Substitutions in a nanobody directed at a Zn-ribbon OB-fold protein

The target is a Zn-ribbon domain-containing OB-fold protein from Alphaproteobacteria, of which the sequence used here may be a single domain. Its site combines a largely nonpolar strand surface with loops that carry aromatic and basic side chains. The binder is a 121-residue nanobody (VHH).

Target sequence: MADEISISKAPLVYPETEAFWAGTEEGKLLLKVCRDCDEVHFYPRPLCPHCFSEKTEWIESAGRGLIYTFTQTDRAPVFRFPAMVALDEGPILMTAIVDCEPTEIEIGKRVTLAFAPTEGKQQLAVFRIA

Starting nanobody: QVQLQESGGGLEQPGGSLRLSCATSGVSEYILEMGWYRQAPGKQRELVATFAFNGIPRYADFVEGRFTISRDNAKNTVYLQMNGLRPEDTAVYYCHALTFSFEYFQELEYWGQGTQVTVSS

This is the structural model for those sequences.
């Protein structure tokens, strides 16, 4: 288990995010790609947020990226280091850095995907310093 | 709960201007992205402009430089300055926000009720 003090609530699952959350049960971080404009986006939408094409497909992230920004907080119920991670595929995700000391975290560090449990079947995509 | 309130719509002549405003209120969540979408009768809702927290705006191709998205951080308000209006810009314009909930550690999506923009032909 990661460095969390408690466990996250089960996520809210909507029709447009069902596949994403099912993927997390299998240890996959799914992203969307638009086949008309080639943009990759994270928050799943029925239409591409850039060009409105219906030609969107799920792809599996390689789970690699960089710390774009982060903060340290003792107020969050589960994660001490909320962070934005810029995935190599393009999207920037709000997530957390886990299993690290404050002195190890720095903007631009490489990170790799891991998963944290929730009270449901779904897992949360989180990242470790590589 | 985040609530979105649009204002600034109305009737305008071709070539005219309107400024739309979208104010946020309610429970404090972290705002990841705000933007404007529009929906003309019989058409699907389409992106007009977005403004991510990192400050980079994106615009639909049909905007053609005529619209500018901006924000006032002190008022938690996003604006859409619409210049060079055309009859095909007639639509209901919706404010959209993508937020992050630390309670659920996930993104949440919110829509305003919309404001009508009508450009006479």

Numbering is sequential along each chain and follows no antibody scheme. All structures are models, and the effects on binding are predicted from their interfaces rather than measured.

At the start, the binder's CDR3 reaches from target K9, P11 and L12 to the strand residues M94, T95 and A96, and also meets target F42 and Y43. CDR1 lies against target M84 and M94, CDR2 against target M84 and H50, and the framework against target F52. Each mutant is made from, and compared with, the best design so far, called the reference.

1. Predicted affinity for the target after E107->Y is about the same. This CDR3 glutamate rests against target F42 and Y43. Tyrosine keeps both and reaches target M94, hydrogen bonding to its backbone. However, the binder shifts, and its Y30, E46 and Q106 lose their packing against target M84, F52 and L12, respectively. The gains and losses appear to cancel, and the starting design remains the reference.

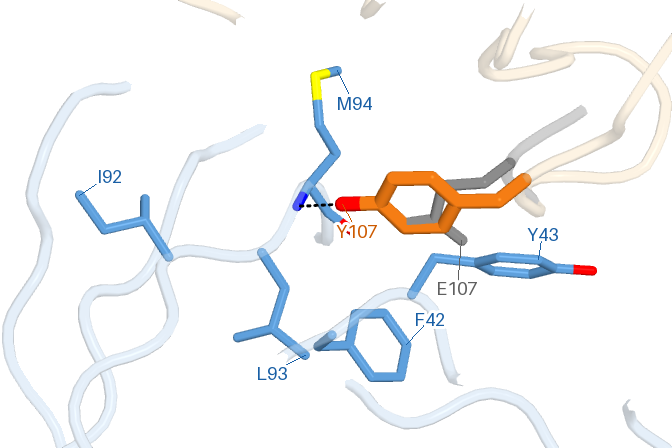
E107->Y near target F42, Y43 and M94, with the old side chain in gray, the new one in orange and target residues in blue. In every panel, a dashed line is a polar contact in that particular model; some don't hold up in repeat predictions, and the text doesn't count them.

2. When F100->K is applied, binding is expected to weaken sharply. F100 in CDR3 lays its ring against target M94, whereas the lysine mutant cannot be placed on the target with confidence. Aromatic rings pair well with the polarizable sulfur of methionine, and losing that pairing is a plausible cause. F100 is retained.

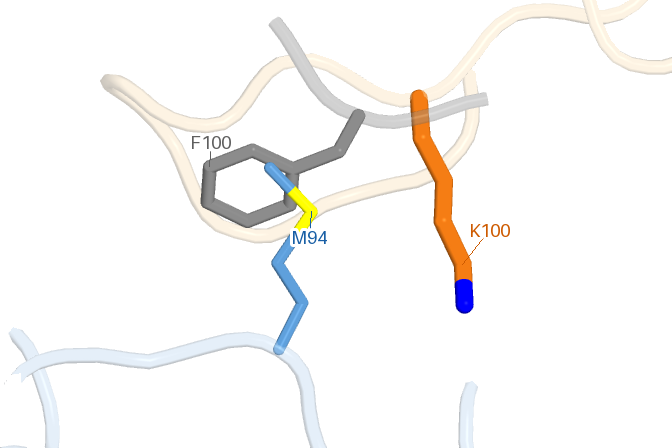
F100->K beside target M94.

3. Following F105->E, the target is predicted to be bound far less well than by the reference. This CDR3 phenylalanine sits among target F79, T95, A96 and L124, a mostly nonpolar patch. No dependable pose emerges for the mutant, but a carboxylate here would presumably give up water without finding a charged partner. The substitution is dropped.

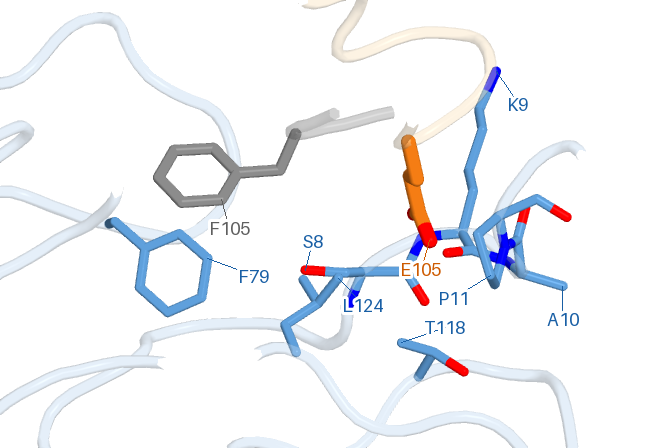
F105->E laid onto the earlier design's pose, with target K9, P11, F79 and L124 among the residues drawn.

4. For E103->W, the prediction is weaker binding than the reference. E103 in CDR3 lies along target K9 and forms a salt bridge with it. Tryptophan removes the charge and adds bulk, and the binding mode becomes uncertain. The lysine probably suits an acidic partner better than a large ring, and E103 stays.

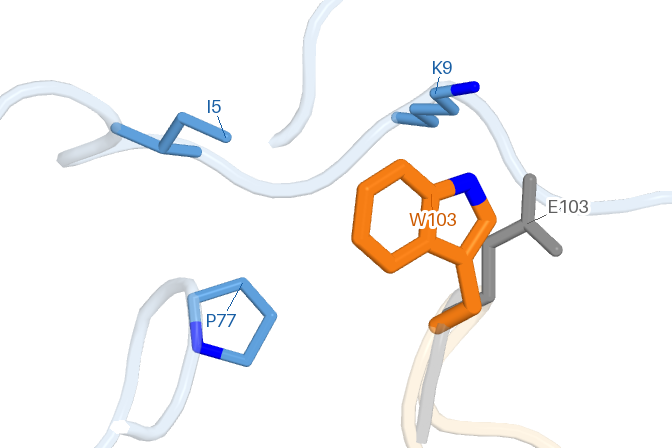
E103->W with target I5, K9 and P77.

5. Computed affinity after F105->L is reduced. Leucine is nonpolar like the original residue, yet the mutant has no reliable placement. Its shorter, branched side chain may be unable to span the patch between target F79 and L124 as the ring does, which suggests that hydrophobicity alone is insufficient. The reference keeps F105.

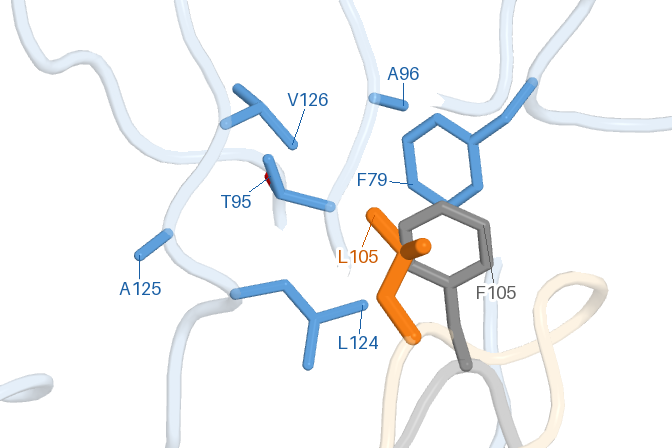
F105->L with target F79, T95, A96 and L124.

6. With L98->F applied, predicted binding persists essentially unchanged. Leucine, near the start of CDR3, contacts target Y43, and phenylalanine extends this to target R45. Elsewhere, binder Y30 leaves target M84, binder E46 leaves target F52, and binder R58 loses its hydrogen bond to target H50. The larger side chain seems only to trade contacts, and it is not adopted.

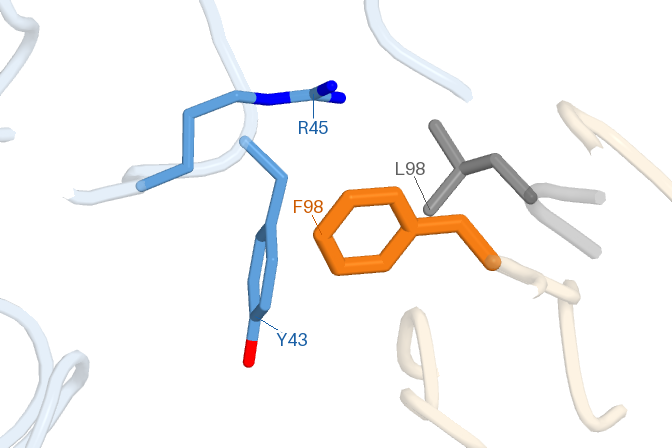
L98->F beside target Y43 and R45.

7. Following F100->Y/Y104->W/E109->D, the target is expected to be bound much more weakly than by the reference. In the reference CDR3, F100 meets target M94, Y104 meets target K9 and L12, and E109 meets target Y43. Each substitution is conservative, enlarging an aromatic side chain or shortening an acid, but together they leave the complex poorly defined. This mutant cannot show which is responsible, and it is set aside.

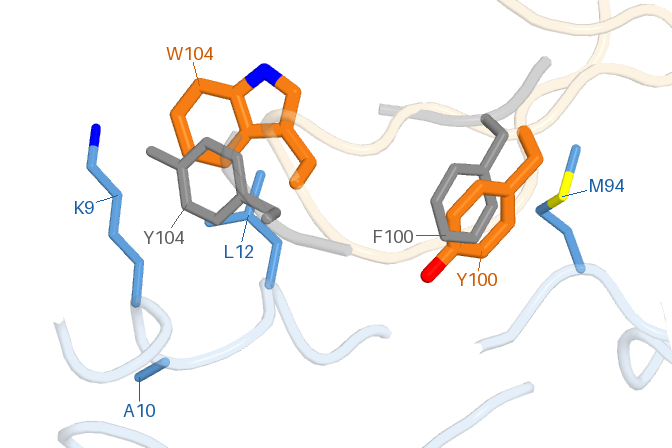
Y104->W and F100->Y with target K9, A10, L12 and M94.

8. For F100->M, modelled binding is greatly weakened relative to the reference. Methionine offers target M94 a flexible nonpolar chain in place of a flat ring, and no convincing pose results. Since no charge is introduced, the loss points to a need for the ring's shape or aromatic character. F100 stays.

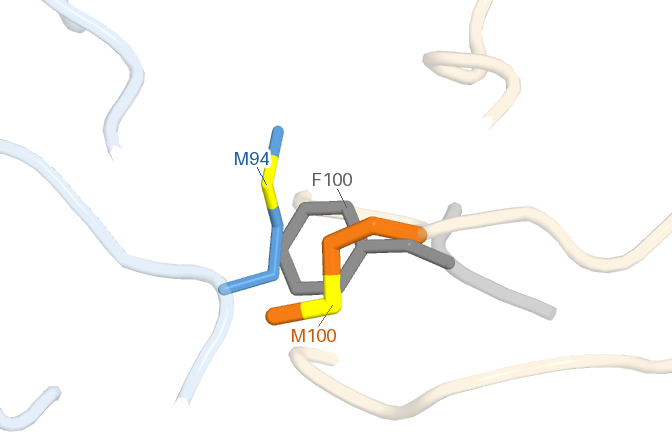
F100->M beside target M94.

9. Predicted affinity after F105->M is roughly unchanged. Methionine still contacts target F79 and L124, although it gives up target T95 and A96. Its long, unbranched chain may bridge a distance that leucine cannot, while avoiding the charge of glutamate. Nonpolar reach thus seems more important here than aromaticity. With no clear gain, the reference keeps phenylalanine.

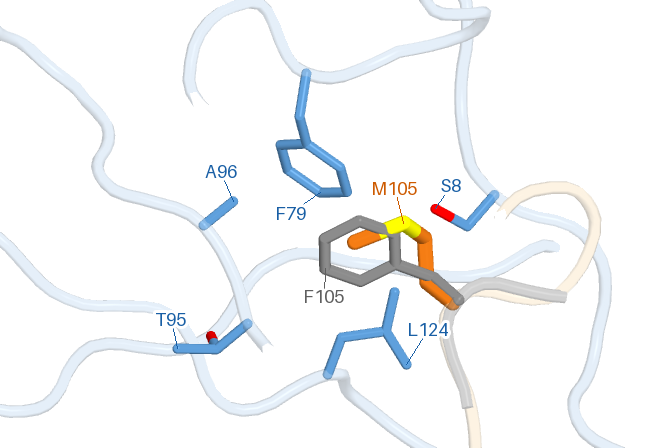
F105->M with target F79, T95, A96 and L124.

10. When F100->Q is applied, the hold on the target is predicted to weaken severely. A polar amide replaces the ring that covers target M94, and the model gives no trustworthy arrangement of the two chains. As with lysine and methionine, a flexible chain appears to be a poor substitute for the ring. The reference is unchanged.

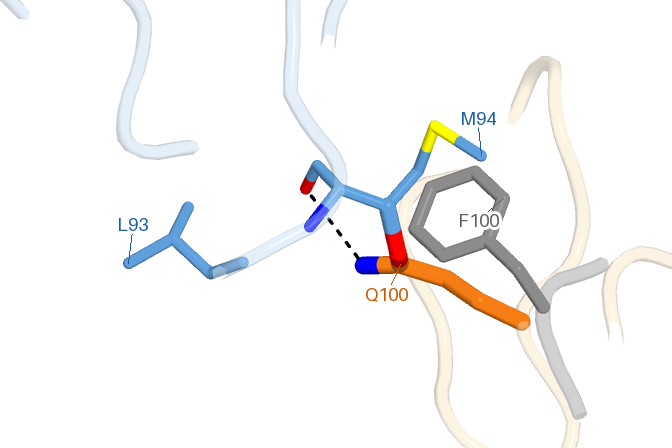
F100->Q with target L93 and M94.

11. Following L108->F, the target is predicted to be bound better than by the reference. This CDR3 leucine only grazes target L12 and Y14, whereas phenylalanine settles against both. The larger ring probably fills spare room beside these loop residues, outweighing the loss of packing between binder Q106 and target L12. The mutant becomes the reference.

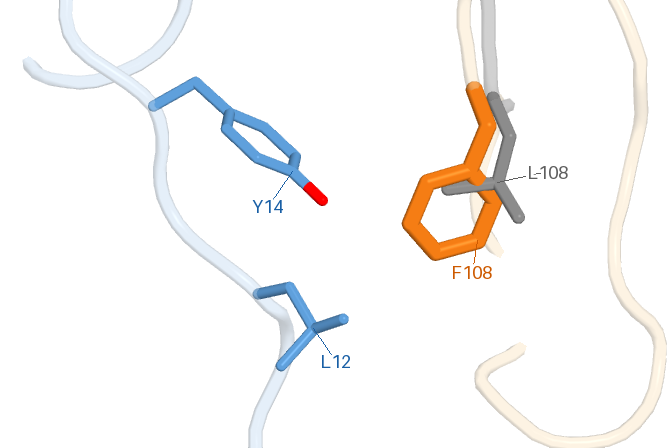
L108->F beside target L12 and Y14.

12. For N54->L, computed binding is about level with the reference. The CDR2 asparagine makes marginal contact with target Y68, while leucine lies against both Y68 and M84 of the target. A nonpolar side chain suits these neighbours, so the contacts do not explain the lack of a gain. N54 is retained.

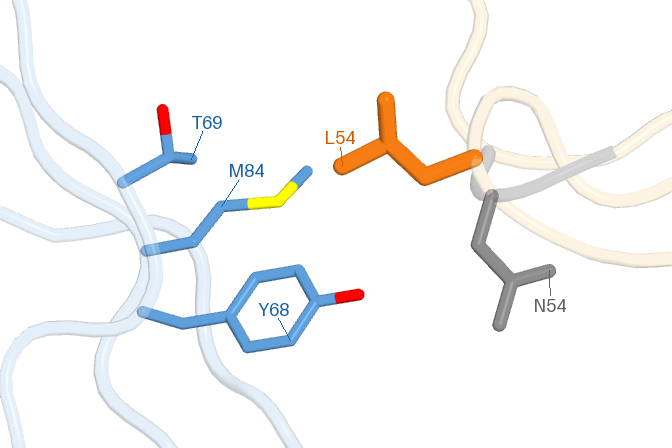
N54->L with target Y68, T69 and M84.

13. Predicted affinity after E109->D is improved. In the current reference, this CDR3 glutamate touches target Y43 and forms a salt bridge with target R45, but it also lies near the like charge of target E16. The shorter aspartate is clear of E16 and only brushes R45. Other CDR3 contacts rearrange: F102 gains target M94 and T95, F105 exchanges target A96 for V126, L98 leaves target Y43, and Q106 leaves target P11. Reduced repulsion, the repacking or both may account for the gain. The result also casts suspicion on the aromatic substitutions in mutant 7, although the background differs. The new reference carries L108->F/E109->D.

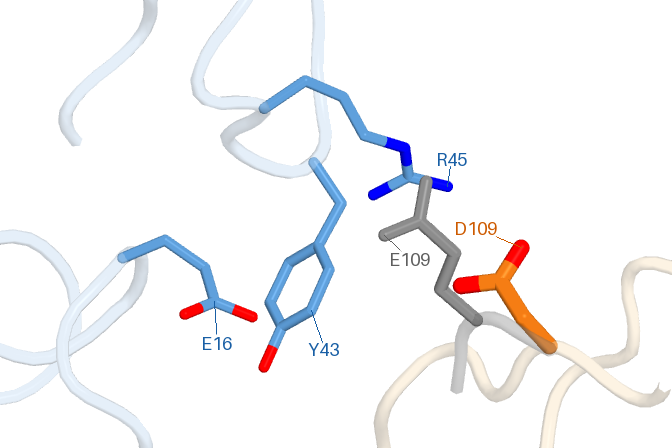
E109->D with target E16, Y43 and R45.

14. When F100->I is applied, binding is expected to fall steeply. The ring contact with target M94 is removed, and the mutant's position on the target is unresolved. Isoleucine is hydrophobic but branches close to the backbone and has no flat face, which supports the inference that this position needs the phenyl ring. The substitution is discarded.

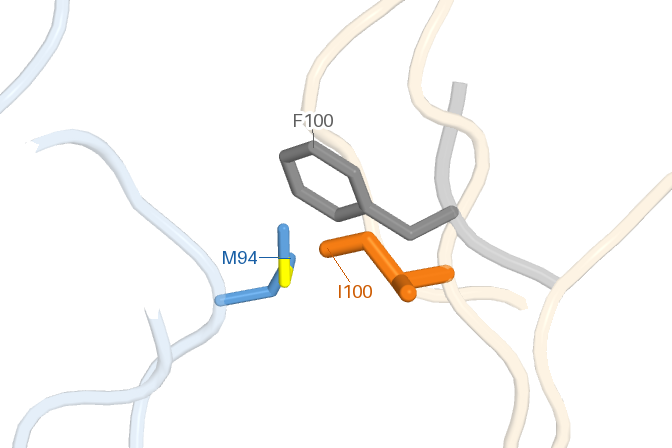
F100->I beside target M94.

15. Following L32->W, the target is predicted to be bound far more weakly than by the reference. The CDR1 leucine contacts target M94, and tryptophan adds target M84. Binder F105 regains target A96, but the losses include the contacts of binder F102 with target M94 and T95. The bulky indole may crowd the strand surface that CDR1 shares with CDR3. L32 stays.

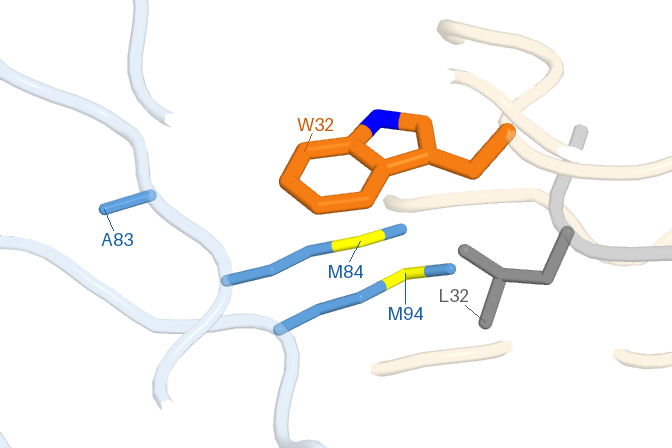
L32->W with target A83, M84 and M94.

16. For Y104->I, the prediction is much weaker binding than the reference. The CDR3 tyrosine lies across target K9 and L12, and with isoleucine no well-supported pose is found. A broad ring can cover both the lysine's aliphatic stem and the leucine, which a compact branched chain probably cannot. Y104 is retained.

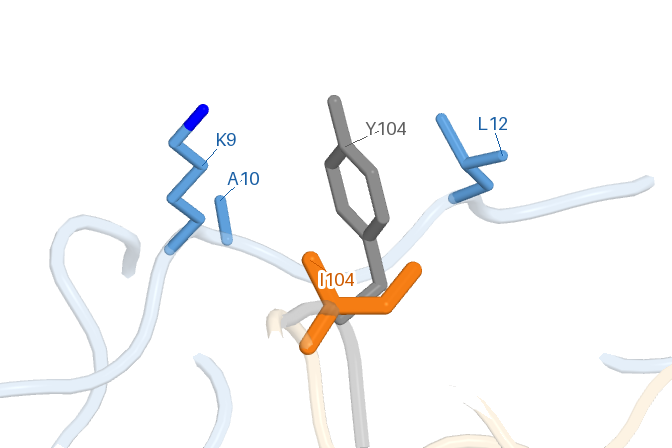
Y104->I with target K9, A10 and L12.

17. Modelled affinity after Y30->F/N54->L/S101->N is greatly reduced. Residue 30 in CDR1 keeps its contact with target M94, L54 again reaches target Y68 and M84, and residue 101 in CDR3 has no consistent target contact in either form. The binder moves, however, taking its F53 off target Y68 and M84 and its F102 off target T95. N54->L alone is neutral in mutant 12, on an earlier reference, so the missing tyrosine hydroxyl, the new asparagine or the combination could be responsible. The reference stands.

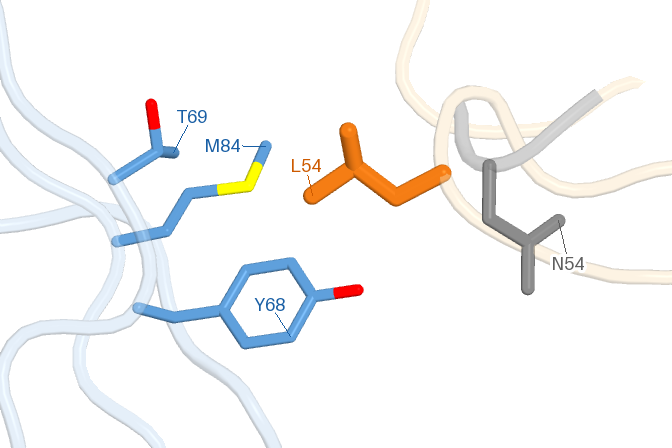
The N54->L substitution of this mutant, with target Y68, T69 and M84.

18. When P57->T/L98->R/S101->N is applied, binding is predicted to strengthen. Neither residue 57 in CDR2 nor residue 101 engages the target steadily, before or after. Binder L98 scarcely reaches target R45, while R98 lies against it despite their like charges, so the direct contacts do not readily explain the gain. Elsewhere, binder Y30 regains target M84, and binder N54 closes on target Y68 and hydrogen bonds to it. Binder F102, F105 and Q106 lose packing against target T95, V126 and Y43, respectively. An indirect adjustment of the loops is plausible, but no single substitution can be credited. All three are carried forward.

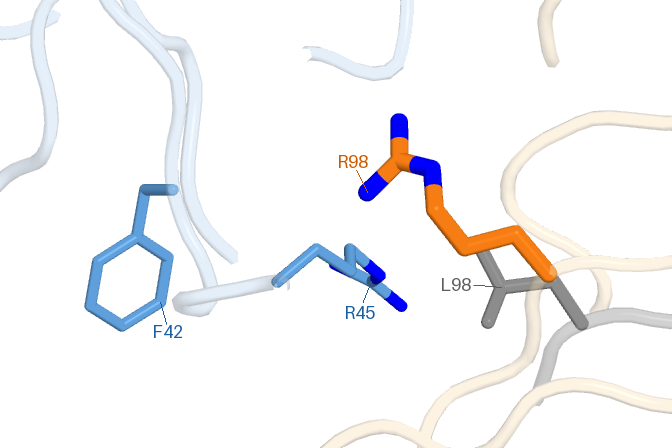
L98->R with target F42 and R45.

The best design overall is mutant 18, which differs from the start by P57->T/L98->R/S101->N/L108->F/E109->D. It is predicted to bind far better than the starting nanobody, and its interface is modelled with moderate confidence.

Final nanobody: QVQLQESGGGLEQPGGSLRLSCATSGVSEYILEMGWYRQAPGKQRELVATFAFNGITRYADFVEGRFTISRDNAKNTVYLQMNGLRPEDTAVYYCHARTFNFEYFQEFDYWGQGTQVTVSS

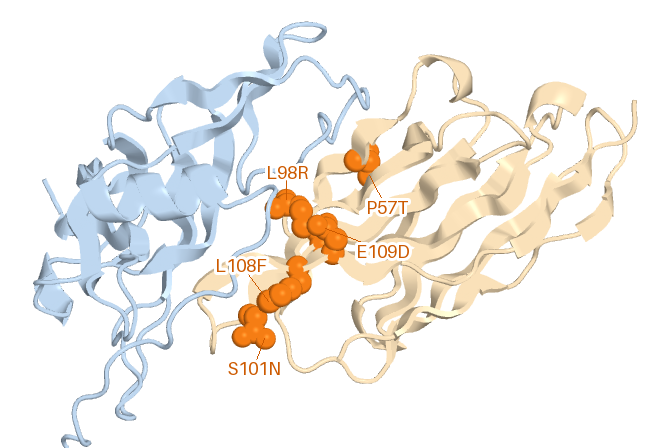
The whole final complex, with the target in pale blue, the binder in pale orange and the side chains that differ from the start as orange spheres.

The predictions favor an interface carried by an aromatic-rich CDR3. At binder position 100 they favor phenylalanine against target M94, and at 105 a nonpolar side chain long enough to join target F79 and L124, either phenylalanine or methionine. Along the target loop from K9 to Y14, they prefer an acid at binder 103, tyrosine at 104 and phenylalanine at 108. Near target E16 and R45, aspartate is preferred to glutamate at binder 109, and in the final model both D109 and E107 of the binder form salt bridges with target R45. Binder Y30, F53 and N54 cover the strand surface around target Y68, M84 and M94, while binder T57, R98 and N101 are supported only as a set.

The predictions disfavor nonaromatic replacements at binder 100, isoleucine at 104, an acid or a short branched chain at 105, and tryptophan at 32 or 103. They also give little reason to pursue extra contacts for their own sake, since a larger side chain often gains locally while the binder loses packing elsewhere.